The target is an immunity 50 family protein from Aliiroseovarius crassostreae.

Target sequence: MTKTSLLSQLPGGNSVIEYFGREPKFHDAEITSIHLAQGAPSRITLHAWNTTNAIDSKGYFLTDKHALVEIEFLSIDRIELSDFDIGHTSIVFSLEFTGSLETTEVSWTSSVGAEGRIVGKGVSISISPRRTDGT

Starting minibinder: NLAHRPPSSNFSVKEMYLFSVAFIEKAARDGDVDPRVLAIARRFKDAYEAHGGDFEKMKNLLSEEERNIVRSVSHRIAALQ

Computed backbone of the complex, before any changes:
């Protein structure tokens, strides 16, 4: 399997891919929190969704597959974070997983707000479907 | 209260057009933009104008990735306002 993604190999990764129906890039996802800890897991939490190619009668794109996504690191080796803006929600342009199962890099670029990279160990991902009326 | 927009940070096709115009104007003043992003914003603007804002007629003129770039431009311009 010469093109198996790292995400598909992470604990919880297959469930995330199956929920979205493809490997997600997390475009337009909103970072809801970044929690850093020593002696305990660290986490980045996203509100993510899929923007369809259909529009409603008011001209807005229909969205579906809303979910809270949590990326957990048992420990962090390195973190680089820039453009954190407490006055604005951070909007992901693209987020990717690279490296290996032993040492995983999570990196993202932003449209607005925080962007960066976290390199760590014991990385896993989870997903909790979310209703659109609760967003 | 005029909060009739969808609760997500989703933009309408018209909003993406208006923000693309604003981005192009800002790029002309400031010159500090990625030329590929500017070209994509111009293509979206031109497609919107050519088709009277009818997304069904313009939807295949840009790839999904190119539309994502226009949404990113929209977020950046909206944040400045």
């Amino acid at each position: 399997m010469t093109k198996t993604s790292l995400l598909s190999q992470l604990p919880g990764g297959n469930s995330v891919i199956e929920y979205f129906g493809r490997e997600p890039k997390f475009h337009d996802a909103e970072i809801t929190s970044i929690h850093l800890a020593q002696g305990a897991p660290s986490r980045i939490t996203l509100h993510a969704w899929n923007t369809t190619n259909a529009i409603d009668s008011k001209g807005y794109f229909l969205t579906d597959k809303h979910a809270l996504v949590e990326i957990e690191f048992l420990s962090i080796d390195r973190i680089e974070l820039s453009d954190f803006d407490i006055g604005h929600t951070s909007i992901v342009f693209s987020l990717e997983f690279t490296g290996s199962l032993e040492t995983t890099e999570v990196s993202w670029t932003s449209s607005v707000g925080a962007e960066g990279r976290i390199v760590g160990k014991g990385v896993s991902i989870s997903i909790s479907p979310r209703r659109t009326d609760g967003t | 209260n005029l909060a009739h927009r969808p609760p997500s940070s989703n933009f309408s096709v018209k909003e993406m057009y208006l923000f693309s115009v604003a981005f192009i104007e800002k790029a002309a003043r400031d010159g500090d933009v990625d030329p590929r992003v500017l070209a994509i914003a111009r293509r979206f603007k031109d497609a919107y104008e050519a088709h009277g804002g009818d997304f069904e007629k313009m939807k295949n003129l840009l790839s999904e990735e190119e539309r994502n770039i226009v949404r990113s431009v929209s977020h950046r311009i909206a944040a400045l306002q």

All structures and binding effects here are predicted by computation, and none is measured.

Q: In round 1, what do the binder substitutions S9G and D30E do?

A: The score is about level, so the starting design remains the reference, the best design so far. Loop residue S9 hydrogen-bonds to target E30, whereas glycine only grazes target D28 and E30, suggesting that the bond is dispensable. Binder position 30, in helix 1, has no steady contact either way.

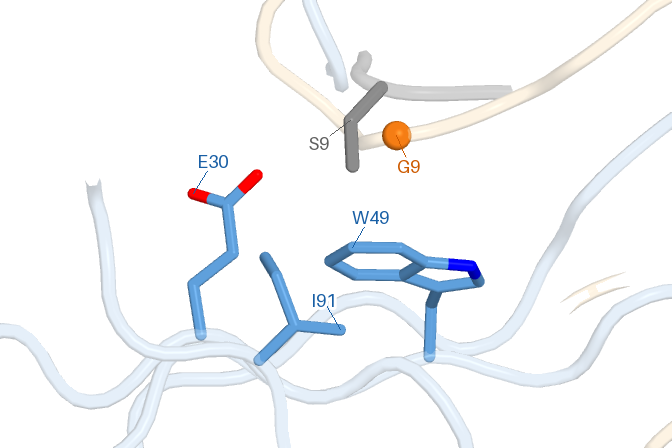
S9G near target E30, W49 and I91, with the old side chain gray, the new one orange and target residues blue. Here and below, any dashes link polar atoms that lie close in one sampled model; the text counts only contacts that most of the models share.

Q: How does round 2 fare with F55L and A79P?

A: The modelled interface deteriorates sharply. In helix 3, F55 rests against target N53, I55 and F61, but leucine reaches only I55. In helix 4, proline loses the contact A79 has with target V112 and may distort the helix. Either substitution could be responsible.

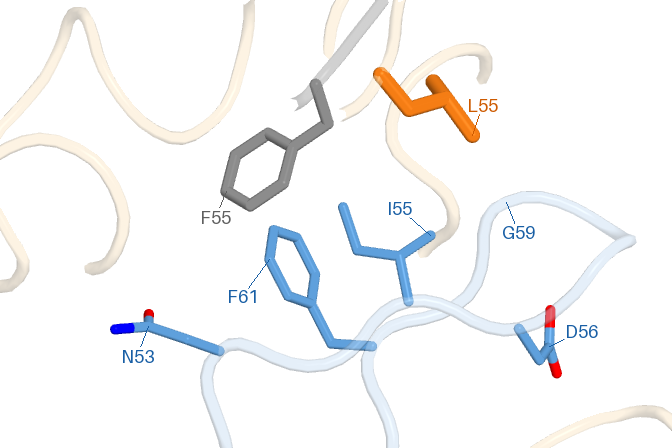
F55L beside target N53, I55 and F61.

Q: What follows from A28E, R43K and S72H in round 3?

A: This design is superior by the score and becomes the reference, carrying all three substitutions forward. Positions 28 and 43 make no steady target contact. In helix 4, H72 keeps serine's contact with target F93 and hydrogen bond to target S111, and adds packing against S111. Binder R76 also gains a bond to the S111 backbone. A larger ring that can still hydrogen-bond plausibly suits this partly polar patch, though it is not tested alone.

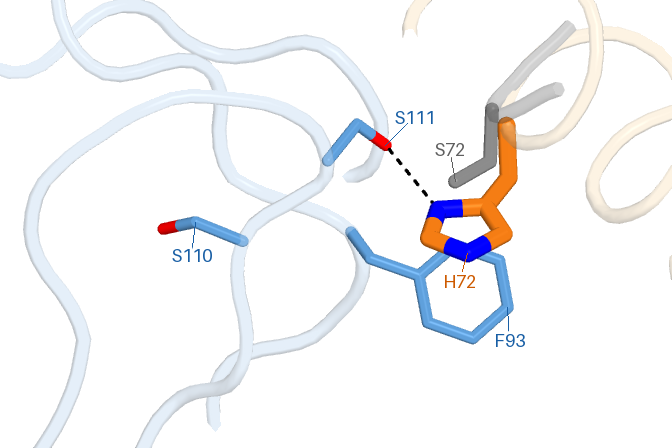
S72H beside target F93, S110 and S111.

Q: Round 4 introduces A3L and E64Q. What happens?

A: The result is inferior by the score. Neutral glutamine loses the salt bridge from E64, in helix 4, to target R22. The pose shifts, and binder N68 loses its hydrogen bond to target H27. Position 3 has no steady contact before or after, so the missing charge is the likelier cause.

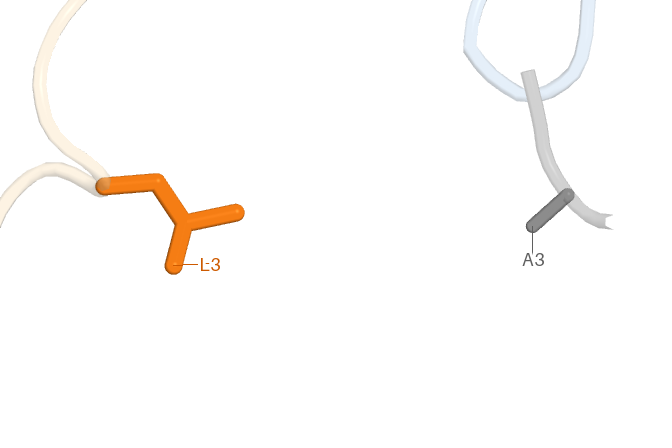
A3L, with the old binder laid onto the new pose and no target residue close enough to draw.

Q: What is the effect of L2A, F11A and R67M in round 5?

A: The score hardly moves, and the reference stays. Loop positions 2 and 11 touch the target lightly at most. Methionine gives up the hydrogen bond from R67 to target N53 and only brushes target F61, so that bond appears expendable.

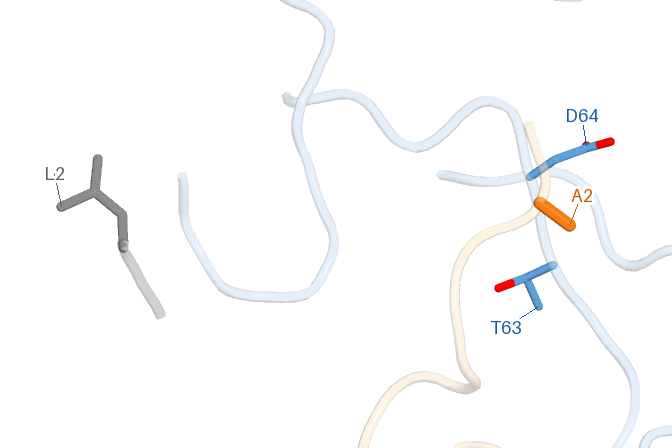
L2A near target T63 and D64, with the old binder laid onto the new pose.

Q: Where do A3I, R5E and R76A take round 6?

A: The modelled interface deteriorates. Reversing the charge of R5 removes its salt bridge to target E30, while alanine at 76 loses the backbone hydrogen bond and most of the packing at target S111. Binder I3 makes only glancing contacts. Either lost arginine could matter.

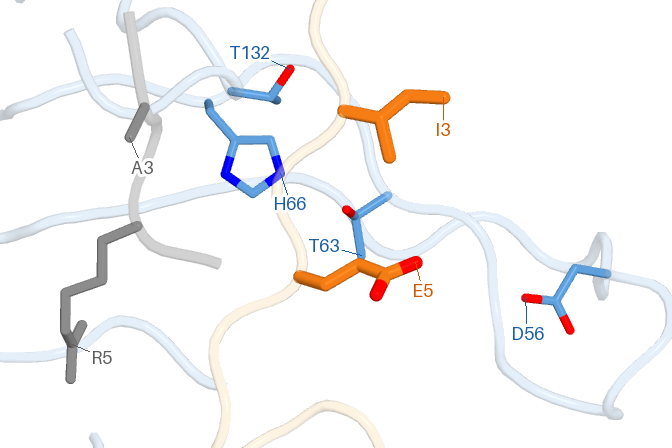
A3I and R5E near target D56, T63, H66 and T132, with the old binder laid onto the new pose.

Q: How do S12P and F55W perform in round 7?

A: They roughly tie with the reference and are not kept. Proline lies against target G59 and Y60, as serine does. Tryptophan retains packing on target I55 and F61, and its ring NH allows a hydrogen bond to the target N53 backbone. The loss of binder N68's bond to target H27 may offset that gain.

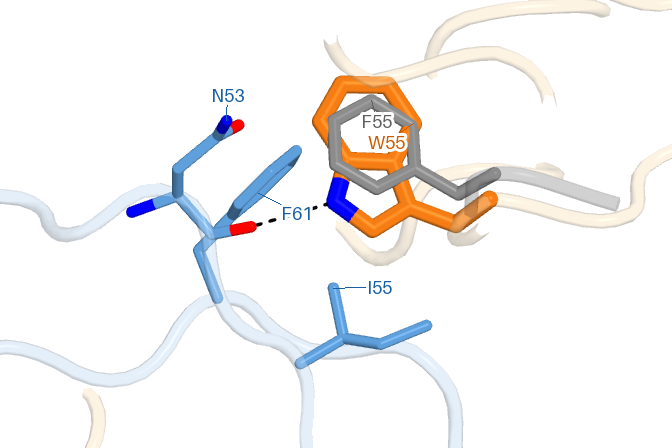
F55W beside target N53, I55 and F61.

Q: Round 8 combines F11W, V13F and I69T. With what result?

A: The design is inferior by the score. Binder W11 stays peripheral. In helix 1, F13 keeps the backbone bond to target G59 and reaches target I55, but the pose shifts and binder M16 and F55 both leave target F61. The smaller, polar T69 loses isoleucine's contact with target F93. Crowding at 13 and lost hydrophobic contact at 69 are both plausible causes.

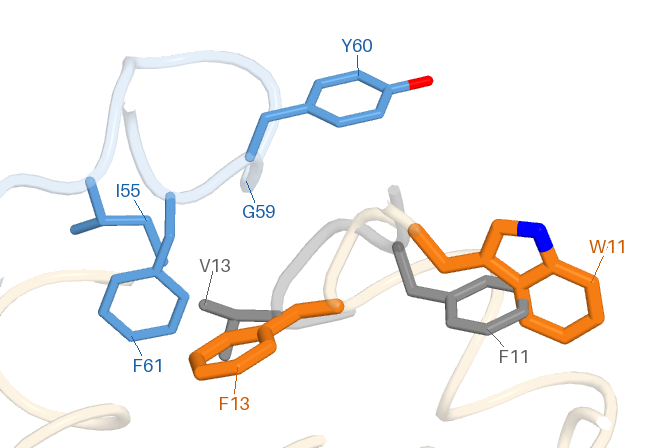
V13F and F11W near target I55, G59, Y60 and F61.

Q: What if F11W is paired with R71L, as in round 9?

A: The modelled interface is about as good, and the reference stands. W11 again only skims the target. Leucine loses R71's packing against target T51, but binder R67 now contacts T51 and bonds to the backbone of target T51 and T52, perhaps compensating.

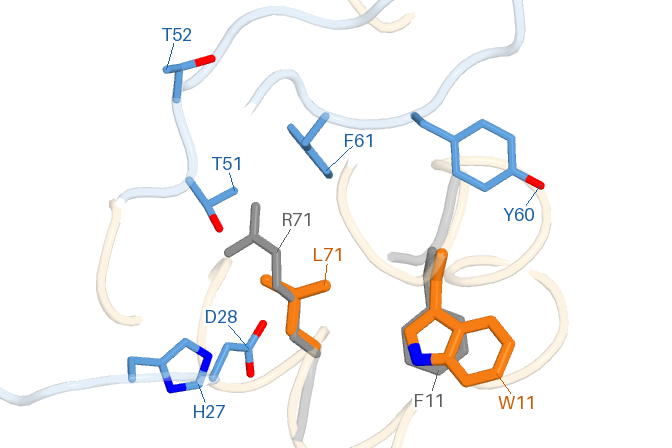
R71L and F11W with target H27, D28, T51, Y60 and F61.

Q: What comes of N10Y, S12I and E64W in round 10?

A: This design is far inferior by the score, and it cannot be placed on the target with confidence. In the reference, N10 bonds to the target F61 backbone, S12 sits against target G59 and Y60, and E64 pairs with target R22. Without a reliable pose, contacts cannot show which replacement does the damage.

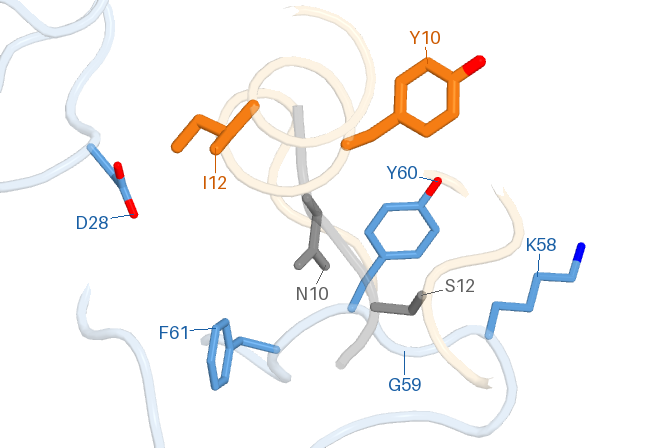
N10Y and S12I with target K58, G59, Y60 and F61.

Q: Round 11 brings P7H, N10D and H75W. How does it compare?

A: The modelled interface deteriorates greatly, and the pose moves. Position 7 leaves target H66 for target D28, E30, W49 and I91, while D10 loses asparagine's bond to the target F61 backbone. In helix 4, H75 bonds to target D28 and packs against target I91 and S111, but the bulkier tryptophan reaches only target V112. The new loop contacts apparently cannot replace those lost.

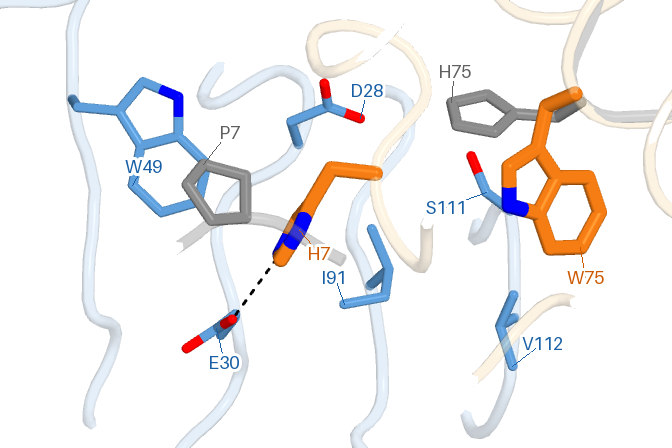
P7H and H75W near target D28, E30, W49, I91 and V112, with the old binder laid onto the new pose.

Q: What do M16L and N68Y yield in round 12?

A: The score is essentially unchanged, so neither is kept. Leucine covers target F61 as methionine does. In a shifted pose, Y68 trades asparagine's hydrogen bond to target H27 for one to target R22, and lies against H27 and target F93. Both positions seem to allow some variation.

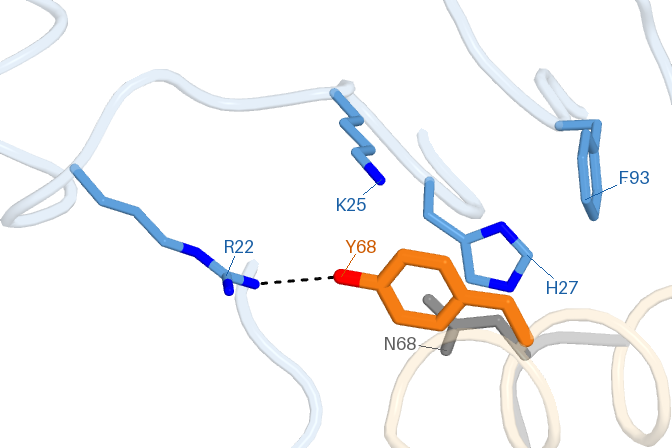
N68Y among target R22, K25, H27 and F93.

Q: How does the binder respond to H4L and R5Y in round 13?

A: It scores much like the reference, which stays. Both new loop residues merely graze target T132, and the salt bridge from R5 to target E30 disappears. That bridge seems inessential, which points in round 6 toward R76A or the negative charge of R5E.

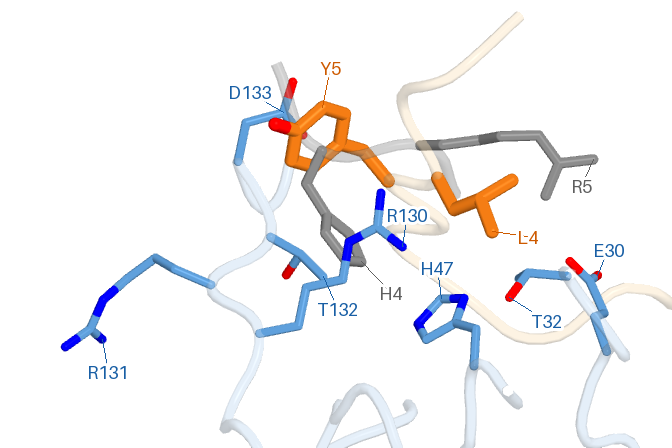
R5Y and H4L near target E30, H47 and T132.

Q: Round 14 tests K59D and R71H. What is the outcome?

A: The design is markedly inferior by the score. Binder position 59, in helix 3, has only slight contact with target N53 either way. H71 exchanges packing against target T51 for a hydrogen bond to target D28. These contacts do not explain so large a drop.

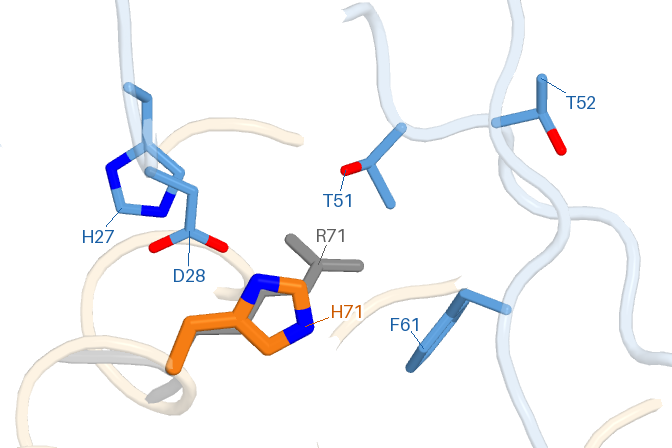
R71H near target H27, D28 and T51.

Q: What happens with S8K, K59S and H75V in round 15?

A: The modelled interface deteriorates. K8 gains contacts with target E30 and T89, while S59 has no steady contact. V75 packs against target S111 and V112 but loses target I91 and the hydrogen bond to target D28. Together with round 11, this suggests that histidine's size and polarity suit position 75.

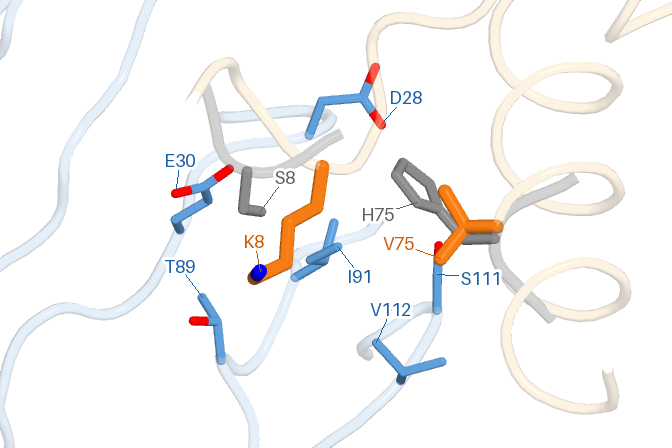
H75V and S8K with target D28, E30, T89, I91, S111 and V112.

Q: How do S8T, E15L and R67Y fare in round 16?

A: The score stays about even despite a shifted pose, and the reference is retained. T8 just brushes target E30, and L15 remains at the edge of target Y60. Tyrosine drops R67's bond to target N53 with no evident cost, echoing round 5.

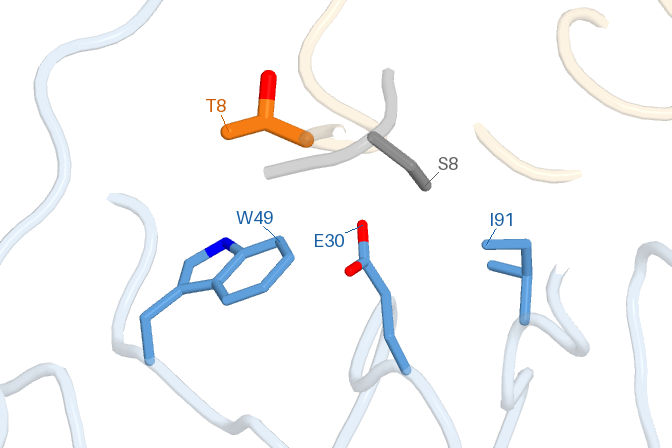
S8T near target E30, W49 and I91.

Q: Round 17 pairs E15Y with E64V. What results?

A: The modelled interface deteriorates severely. Y15 still only grazes target Y60, while valine cannot form the salt bridge to target R22, and the pose shifts. All three designs that replace E64 score lower, suggesting that its charge helps position helix 4, although each carries other substitutions.

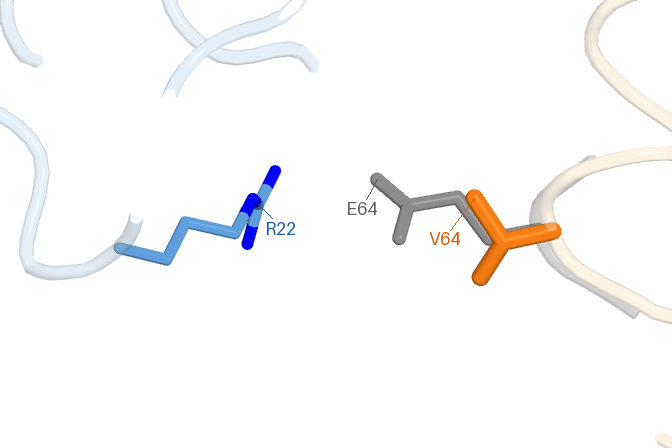
E64V near target R22.

Q: What is the effect of A3Y, P7Y and H72V in round 18?

A: By the score, the design is far inferior. Y3 has no steady contact, and Y7 loses proline's packing against target H66. V72 still touches target F93 and S111 but lacks the hydrogen bond to S111 that both serine and histidine make. Losing either that bond or the loop's proline could explain the decline.

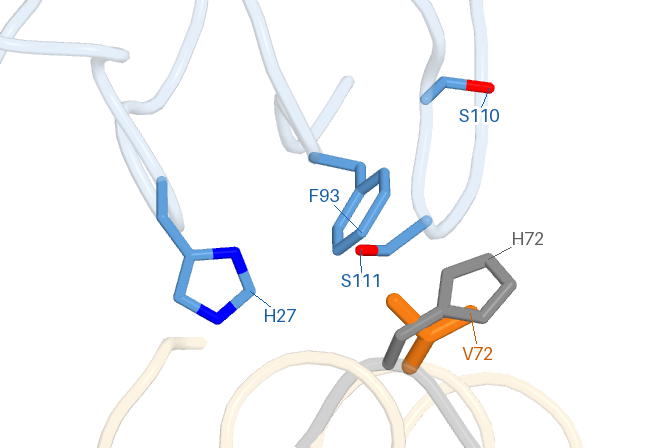
H72V beside target H27, F93, S110 and S111.

Q: Where do F55W and R67F lead in round 19?

A: The modelled interface improves, and this design becomes the reference. W55 keeps all of phenylalanine's packing against target N53, I55 and F61 and adds a hydrogen bond to the N53 backbone. F67 gives up arginine's bond to N53 and has no steady contact. Since F55W with S12P only ties in round 7, the gain cannot be assigned to tryptophan alone.

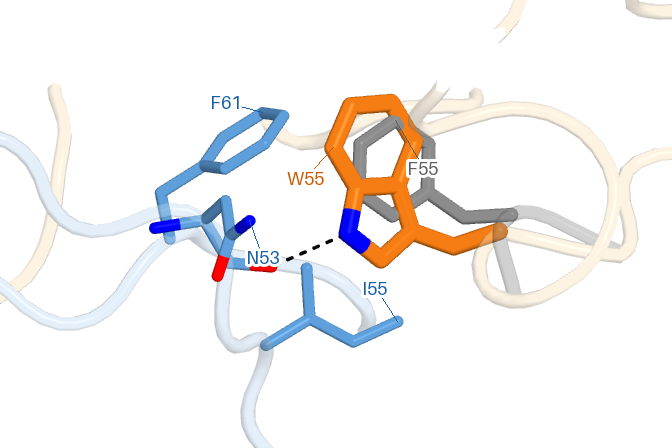
F55W beside target N53, I55 and F61.

The round 19 design is the best overall. It carries A28E, R43K, S72H, F55W and R67F, is far superior to the start by the score, and has a confidently predicted interface.

Final sequence: NLAHRPPSSNFSVKEMYLFSVAFIEKAERDGDVDPRVLAIARKFKDAYEAHGGDWEKMKNLLSEEEFNIVRHVSHRIAALQ

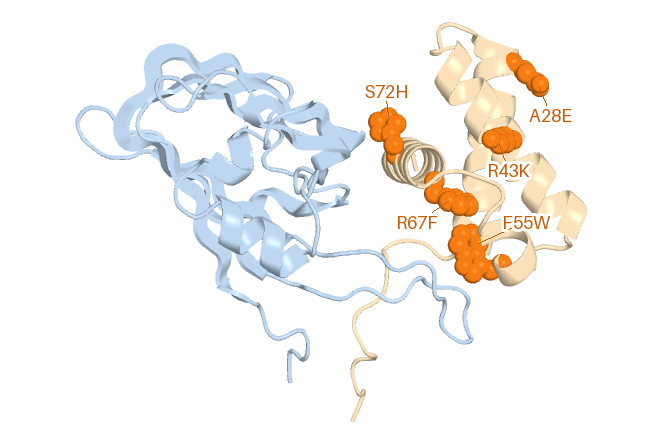
The final complex, with the target pale blue, the binder pale orange and side chains that differ from the start as orange spheres.

For this target, the predictions favor covering two patches. Around target I55 and F61, they favor a large aromatic at binder position 55, where tryptophan can also bond to the target N53 backbone, with medium-sized hydrophobic residues at 13 and 16. Binder P7 rests against target H66, and the backbone at 7, 9 and 13 pairs with that of target T63, F61 and G59.

At the other patch, they favor a helix that presents E64 to target R22, I69 to target F93, H72 to target F93 and S111, H75 to target D28 and I91, and R76 to the target S111 backbone. Positions 11 and 67 appear tolerant.

The predictions argue against removing the charge at 64, losing hydrogen bonds at 72, 75 or 76, shrinking 55, or putting proline at 79. Replacements of A3, P7, N10 and K59 also occur only in lower-scoring designs. Every round changes several residues, so each of these preferences remains an inference.